The target, a ubiquitin-like domain-containing protein from Chenopodium quinoa: MDGSSSKSTKKKGSAQGESEKKMKITVMKENTKNISYNIKRDFALERLMFDYCQNLGVDYKGFKFTYLGKQISDFDTPNLLQMEDEDVIDCWADQIGGH

The starting binder, an antibody Fv: VH: EVQLVESGGGLIQPGGSLRLSCVVSGFTVSSYSMSWIRQAPGKGLEWVSVIRLSGSPSYADSVKGRFTISRDSSQNTLYLQMNSLRAEDTAVYYCARWDNWFDAWGQGTLVTVSS VL: DIQMTQSPSPLSASVGDRVTITCQASQDFGGPVNWYQQKPGKAPKLLIHDTDELAAGVPSRFSGSGSGTDFTFTISSLQPEDIATYYCQQYYGAVFTFGGGTKVEIK

Modelled complex:
């Protein structure tokens, strides 16, 4: 429904000091509107990925998320993946048959 | 109001099994990663297990292969199945909600493993 | 595995003293540290999350700071109700680790 849950807080760069604590990440899925999230660089991406699926009304377990072609694990953080501000995460439906 | 209530603790002999339950209210158990954390008498906190939003479980090395974390959204309950219990598993077991920190805790249930 | 070394333990101080507890991670995992208070016979309670952010309703005499492997927790003016054991906590990957705890006592 909405990726707007509690996004009234800080945006990219707005309240950051000099550190890169928060960043903007956009989730893209074929034939679906893009949704952007502000997330702390050391937070697990699982909340972002789960909230994206909830926004679409779909089951999180049926989807995979990739960054630069590699699947994102539940415990991965933007820092662990060395993500940069404005980076993109791709969302894919799981497919039977090896693709 | 967020609440977590553990139950199922008790006295068991080494090698025995117990299942702990944690009934939650004020949120849906599958909408947060959920964890078990234990504290042996007079000792510090020790993480035991987490079940993540995906349903994927993780365990401390000390309990791998013996303990199983699970949840049941229809009953809004988190479980810990403990098998092959040892004396060193004696502790108060806490249920906790995790979203980058443990922001809500139950009161704990005591498990005593003794001959 | 993450190892968290917490000091001092125990700690004795007078009412009104500034109390500082340190927590050192075995490696720089790039993650924040959380701090919990546990009073005797009670469940732990979150005080500081994300290294330096107060949880809701936590008095401003509590604070946290740090980065890399070195983190600190401070009570600016110790009160009688602050007698408790304090734990730091960090996670990396699928593993969560607590420090050994610091029991704070009044002299």
């Amino acid at each position: 429904m909405d990726g707007s849950s509690s996004k009234s807080t800080k945006k990219k760069g707005s309240a950051q000091g000099e550190s890169e604590k928060k960043m903007k990440i956009t989730v893209m899925k074929e034939n679906t509107k893009n949704i952007s999230y502000n997330i702390k660089r050391d937070f697990a991406l699982e909340r972002l990925m789960f909230d994206y699926c909830q926004n679409l009304g779909v089951d999180y377990k049926g989807f995979k998320f990739t960054y630069l072609g590699k699947q994102i694990s539940d415990f991965d953080t933007p820092n662990l993946l060395q993500m940069e501000d404005e980076d993109v995460i791709d969302c894919w439906a799981d497919q039977i048959g090896g693709h | 109001e967020v609440q977590l209530v553990e139950s199922g603790g008790g006295l068991i002999q080494p090698g025995g099994s117990l299942r702990l339950s944690c009934v939650v209210s004020g949120f849906t158990v599958s909408s947060y990663s959920m964890s078990w954390i234990r504290q042996a008498p007079g000792k510090g906190l020790e993480w035991v297990s987490v079940i993540r939003l995906s349903g994927s479980p993780s365990y401390a090395d000390s309990v791998k292969g013996r303990f199983t974390i699970s949840r049941d959204s229809s009953q809004n309950t988190l479980y810990l199945q403990m098998n092959s219990l040892r004396a060193e598993d004696t502790a108060v077991y806490y249920c906790a909600r995790w979203d980058n920190w443990f922001d809500a805790w139950g009161q704990g249930t005591l498990v005593t493993v003794s001959s | 595995d993450i190892q968290m070394t917490q000091s001092p333990s125990p700690l004795s101080a007078s009412v009104g003293d500034r109390v500082t507890i340190t927590c050192q991670a075995s490696q720089d995992f790039g993650g924040p540290v959380n701090w919990y208070q546990q009073k005797p016979g009670k469940a732990p309670k979150l005080l500081i999350h994300d290294t330096d952010e107060l949880a809701a309703g936590v008095p401003s005499r509590f604070s946290g700071s740090g980065s890399g492997t070195d983190f600190t927790f401070t009570i600016s003016s110790l009160q009688p109700e602050d007698i408790a054991t304090y734990y730091c906590q960090q996670y990396y990957g699928a593993v969560f680790t607590f420090g050994g705890g610091t029991k704070v006592e009044i002299k």

Binder residues carry a VH or VL label, unlabelled residues belong to the target, and numbering is sequential along each chain. Every structure and outcome here reflects a computed picture of the interface, and none was measured at the bench.

The site mixed charged and hydrophobic groups. VH Ser33, VH Arg52 and VH Leu53 gathered around Glu46, while VH Asp99 paired with Arg47, and VH Asn100 and VH Trp101 lay against Phe43. VH Arg52 also reached Asp74 and Phe75. VL Asp50 and VL Glu53 formed salt bridges with Lys40, and VL Tyr92 and VL Ala94 met Leu80 and Phe75, respectively. This design was the first reference, the running best from which each candidate was made and against which it was judged.

VH D99Y was predicted to bind worse. The tyrosine rested against Arg47 but could not reproduce the aspartate's salt bridge. The binder shifted, gaining some VL contacts while losing others, along with the hydrogen bond from VH Asn100 to the Ala44 backbone. A negative charge apparently suited this spot better than a ring.

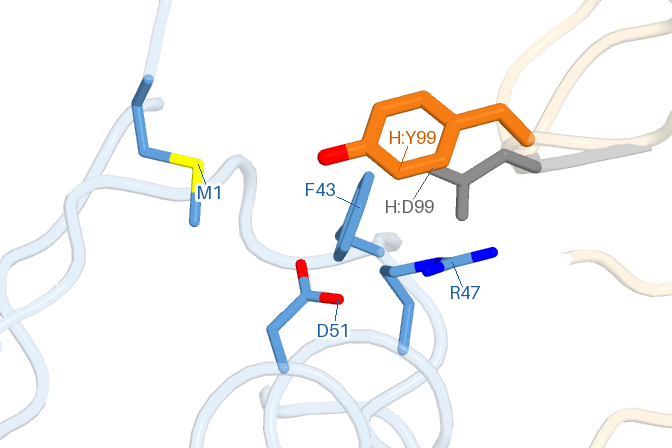
VH D99Y near Phe43, Arg47 and Asp51, with the old binder overlaid on the new pose, the old side chain gray, the new one orange and target residues blue. In every panel, a dashed line is a polar contact in that particular model; the discussion ignores those that don't recur across predictions.

VH S31G + VL G30N was predicted to be tolerated, leaving the reference unchanged. VH Gly31 kept the hydrogen bond to Arg47, which ran through the binder's backbone and needed no side chain. VL Asn30 only grazed Asn79, as the glycine had. The backbone hydrogen bond from VH Leu53 to Glu46 disappeared without evident net cost.

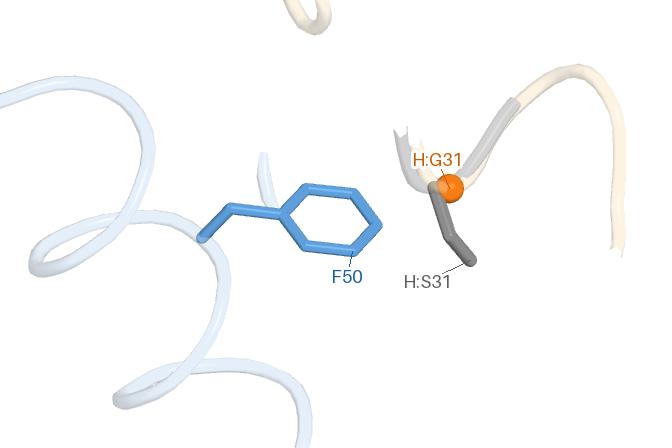
VH S31G beside Phe50, with the old binder overlaid on the new pose.

VH L53Y was predicted to be severely damaging. The leucine had nestled among Glu46, Arg47 and Phe50, with its backbone hydrogen-bonded to Glu46. The candidate could not be placed reliably, so its contacts were unknown, but a longer, rigid ring may not have fitted that space.

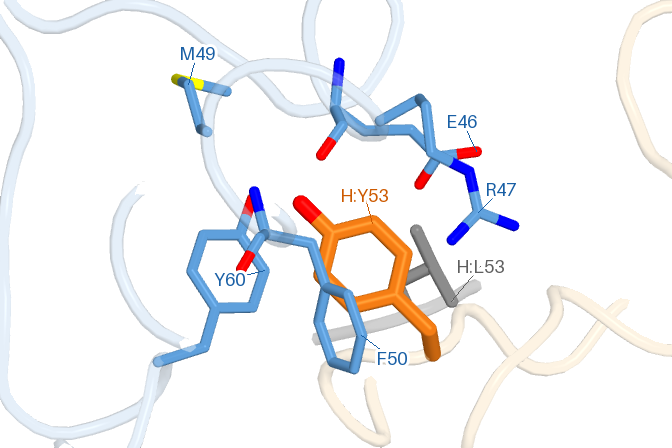
VH L53Y overlaid on the earlier pose, among Glu46, Arg47, Phe50 and Tyr60.

VH Y32F + VH S33F was strongly disfavored by the calculation. VH Tyr32 had only brushed Arg47, whereas VH Ser33 had hydrogen-bonded to Glu46, which a phenylalanine side chain cannot do. That made the serine's loss the likelier cause, although no trustworthy pose emerged and the replacements were not separated.

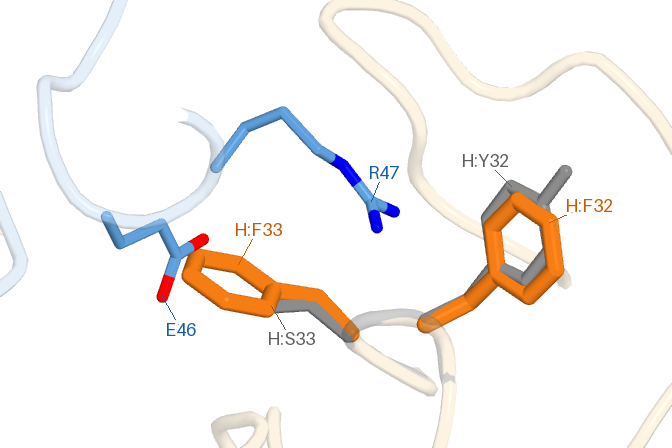
VH Y32F + VH S33F overlaid on the earlier pose, near Glu46 and Arg47.

VH S31H + VL Y91R was expected to be a weaker binder. The histidine kept the backbone bond to Arg47 and added packing against Phe50, but VH Ser54 lost touch with Tyr60. Like the tyrosine before it, VL Arg91 only skimmed Ala44, Phe75 and Thr77. An unpaired charge beside this largely nonpolar patch may have been costly, though either replacement could have been responsible.

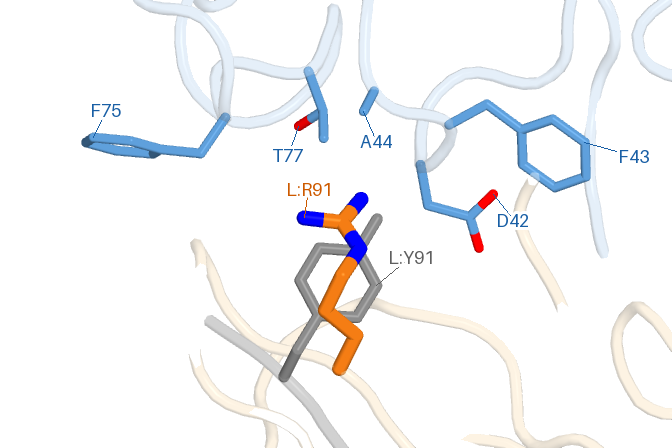
VL Y91R with Asp42, Phe43, Ala44, Phe75 and Thr77.

VH S33N was predicted to bind far worse. The serine's hydroxyl had bonded to Glu46, and with asparagine there was no dependable placement of the binder. Since an amide can also donate hydrogen bonds, this single replacement suggested that the position needed serine's small size or exact geometry.

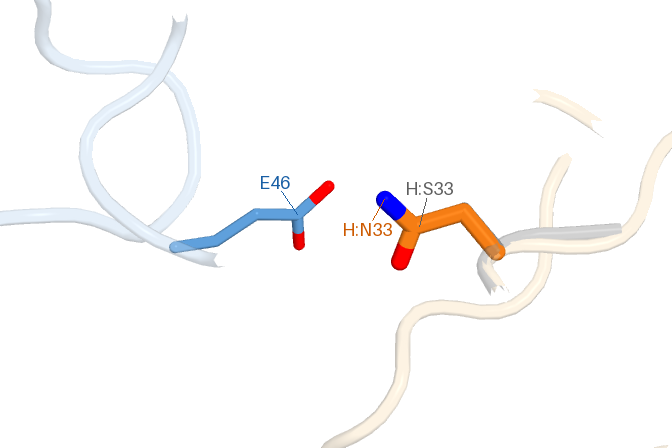
VH S33N overlaid on the earlier pose, next to Glu46.

VH R52S was predicted to bind far better and became the reference. The salt bridge to Glu46 was gone, but the serine still lay against Asp74 and Phe75 and now hydrogen-bonded to Asp74. Nearby, VH Val50 gained contact with Phe75, and VH Trp98 with both Ala44 and Phe75. Removing the long arginine probably let these hydrophobic surfaces close together. A salt bridge can be worth less than the packing its side chain obstructs.

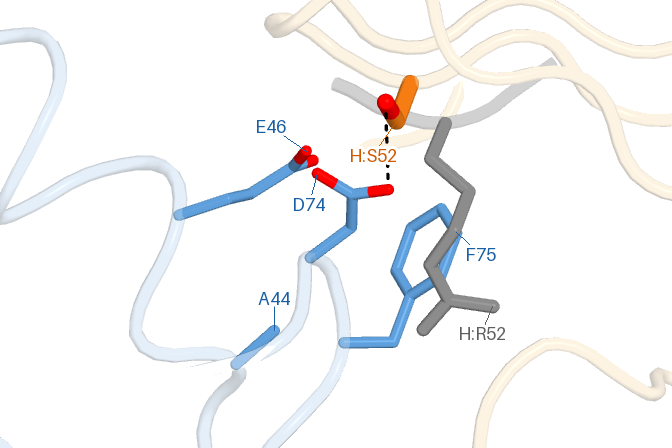
VH R52S with Ala44, Glu46, Asp74 and Phe75.

VH S33E + VL D50S was disfavored by the calculation. VH Glu33 traded the serine's bond to Glu46 and its contact with Phe75 for a salt bridge to Arg47, while VL Ser50 gave up the pairing with Lys40. The binder adopted a different pose, perhaps because Glu46 repelled the new carboxylate, but neither replacement was tested alone.

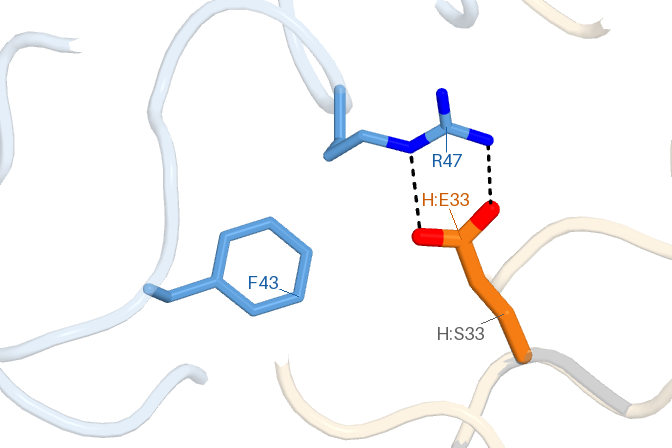
VH S33E near Phe43 and Arg47, with the old binder overlaid on the new pose.

VH S52N was expected to be a much weaker binder. The asparagine still touched Asp74 and Phe75 but lacked the serine's hydrogen bond. As the pose shifted, the neighboring backbone bonded to Asp74, VH Leu53 lost its bond to Glu46 and its packing with Arg47, and VH Ser54 left Tyr60. Even modest extra bulk seemed enough to displace this loop.

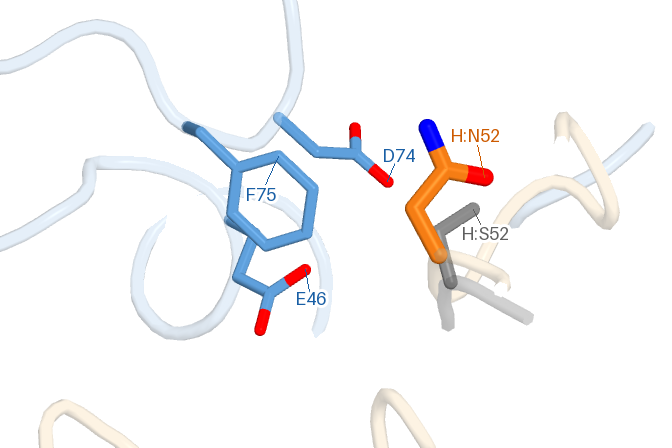
VH S52N with Glu46, Asp74 and Phe75.

VL D50T was predicted to bind about as well as the reference and was not kept. The aspartate had paired with Lys40 while sitting close to the negatively charged Asp42. In a shifted pose, the threonine made only glancing contact with Asp42 and Phe43. Losing an attraction and a repulsion together may have left the balance unchanged.

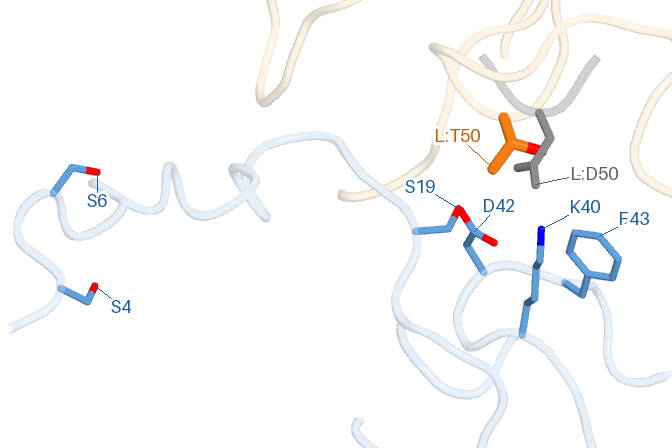
VL D50T with Lys40, Asp42 and Phe43.

VH S52K + VL A94L was predicted to be highly damaging. The lysine stayed against Asp74 and Phe75, yet it lost the hydrogen bond and formed no salt bridge in return. VL Leu94 did not maintain the alanine's contact with Phe75, and VH Trp98 came away from Ala44. Crowding by either larger side chain was plausible, and would agree with the earlier results at VH position 52.

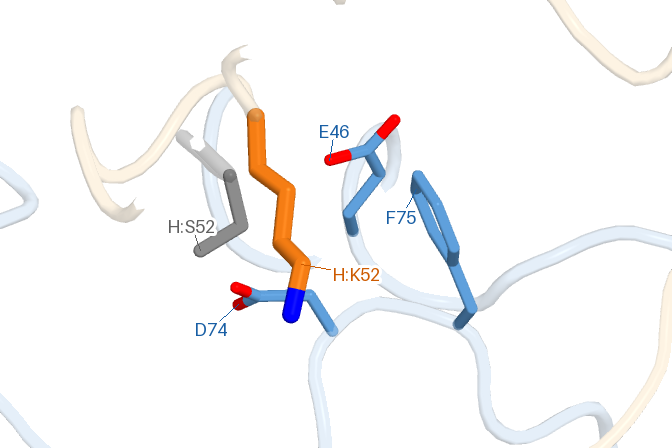
VH S52K with Glu46, Asp74 and Phe75.

VH S30G was neither favored nor disfavored by the calculation, so the reference stood. Serine and glycine both lay at the fringe of Phe50, where the hydroxyl apparently contributed little.

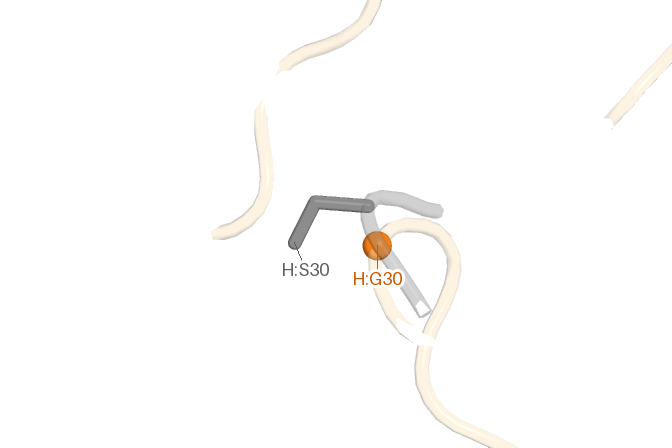
VH S30G, with no target residue near enough to draw.

VH S58H + VL Y91F was predicted to be advantageous and joined VH R52S in a new reference. VH Ser58 had made no consistent contact, but the histidine reached far enough to hydrogen-bond to Asp74 and lean on Phe75. VL Phe91 kept the tyrosine's packing with Phe75 and extended it to Ala44 and Thr77, perhaps because a ring without a hydroxyl settled more easily there. Both replacements added contacts, so the gain could not be assigned to just one.

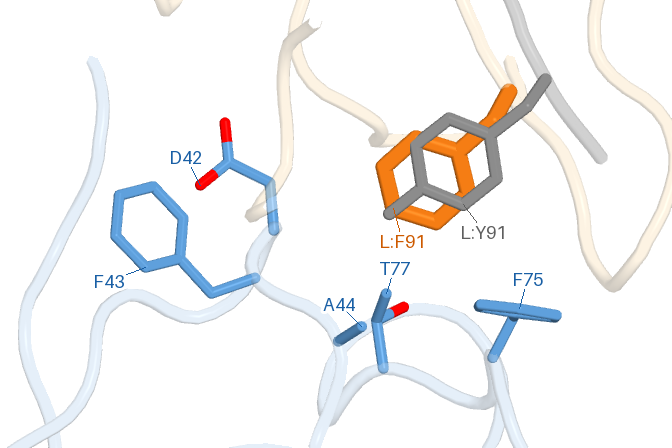
VL Y91F with Asp42, Phe43, Ala44, Phe75 and Thr77.

VH S56N + VH W98D was predicted to bind much worse. VH Ser56 had scarcely reached Asp74, and the asparagine found hydrogen bonds to Asp51 and Asn55. VH Asp98 paired with Arg47, replacing the tryptophan's packing against Ala44 and Phe75. The binder moved, breaking the bonds from VH Ser31 to Arg47 and from VH Ser33 to Glu46. The new polar contacts apparently could not repay the loss of those bonds and the hydrophobic cover.

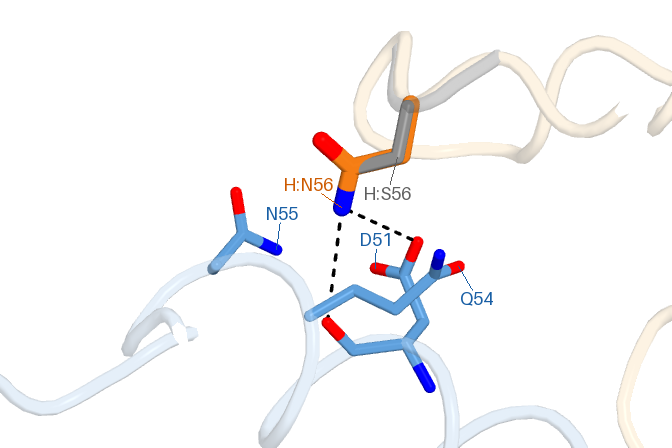
VH S56N near Asp51, Gln54 and Asn55, with the old binder overlaid on the new pose.

VL P32V was predicted to be tolerated but was not carried forward. Valine sat against Asp42 as proline had, and VL Asp50 gained some packing with Lys40. A compact nonpolar side chain seemed sufficient here, with or without proline's ring.

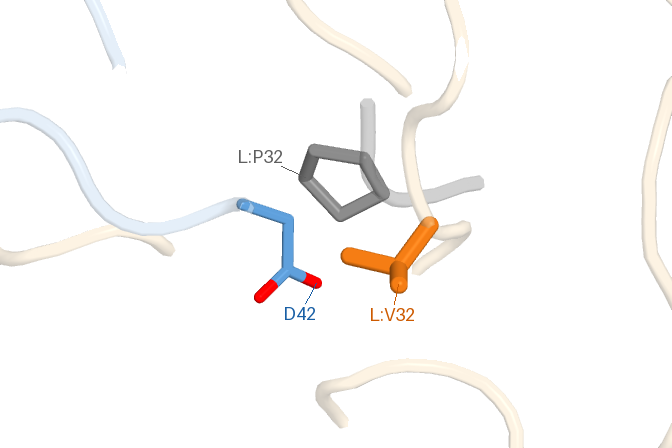
VL P32V beside Asp42.

VH L53G + VH D99Y was heavily disfavored by the calculation. It removed both the leucine that had fitted against Glu46, Arg47, Phe50 and Tyr60 and the charge that had paired with Arg47, and no credible pose was found. VH D99Y had already been unfavorable in the starting design, and emptying the leucine's space probably added to the harm.

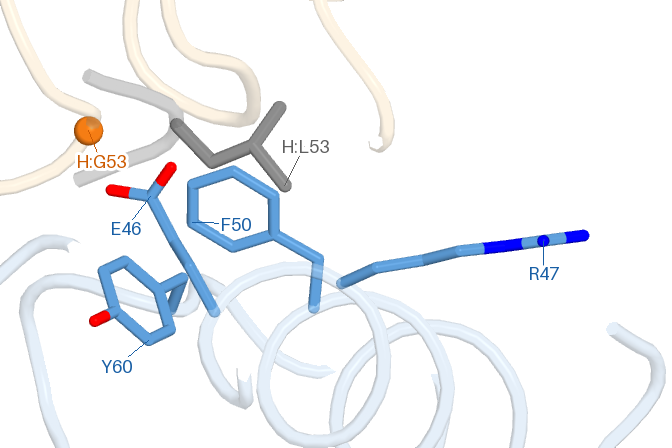
VH L53G with Glu46, Arg47, Phe50 and Tyr60.

VH W98D + VL G30V was expected to be a far weaker binder. In the reference, the tryptophan had covered Ala44 and Phe75, and the backbone of VL Gly30 had bonded to Asn79. The candidate's placement was too uncertain to read new contacts. Both candidates containing VH W98D fared badly, which pointed to the tryptophan without isolating it, and valine may also have restricted the VL loop.

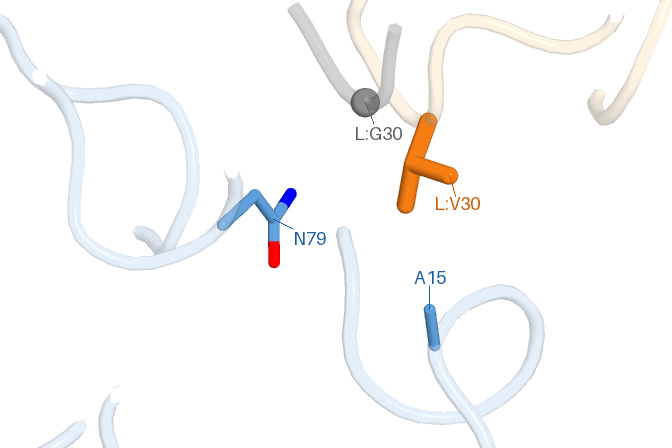
VL G30V with Ala15 and Asn79.

The best design overall carried VH R52S + VH S58H + VL Y91F. It had a confidently modelled interface and was predicted to bind far better than the start.

Its sequence: VH: EVQLVESGGGLIQPGGSLRLSCVVSGFTVSSYSMSWIRQAPGKGLEWVSVISLSGSPHYADSVKGRFTISRDSSQNTLYLQMNSLRAEDTAVYYCARWDNWFDAWGQGTLVTVSS VL: DIQMTQSPSPLSASVGDRVTITCQASQDFGGPVNWYQQKPGKAPKLLIHDTDELAAGVPSRFSGSGSGTDFTFTISSLQPEDIATYYCQQFYGAVFTFGGGTKVEIK

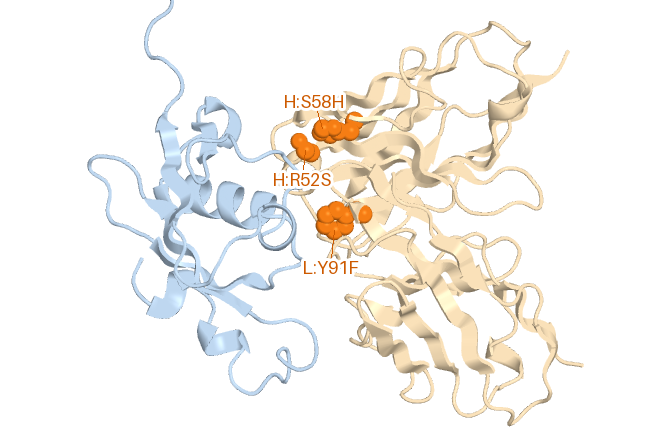
The whole final complex, with the target pale blue, the binder pale orange and the side chains that differ from the start as orange spheres.

Against this target, the predictions favored close hydrophobic packing around Phe75 and Ala44, supplied by residues including VH Val50, VH Trp98 and VL Phe91, with hydrogen bonds to Asp74 alongside. The clearest preference was for a small serine at VH position 52, and VH His58 and VL Phe91 were favored as a pair. At the helix bearing Glu46 and Arg47, they favored keeping a small hydroxyl at VH position 33, a leucine at VH position 53 and a negative charge at VH position 99. VH positions 30 and 31 and VL positions 32 and 50 appeared more forgiving. The calculations argued against enlarging VH Ser33 or VH Ser52, greatly changing the size of VH Leu53, or placing charges where aromatic rings covered Phe75, even when a new salt bridge came in exchange.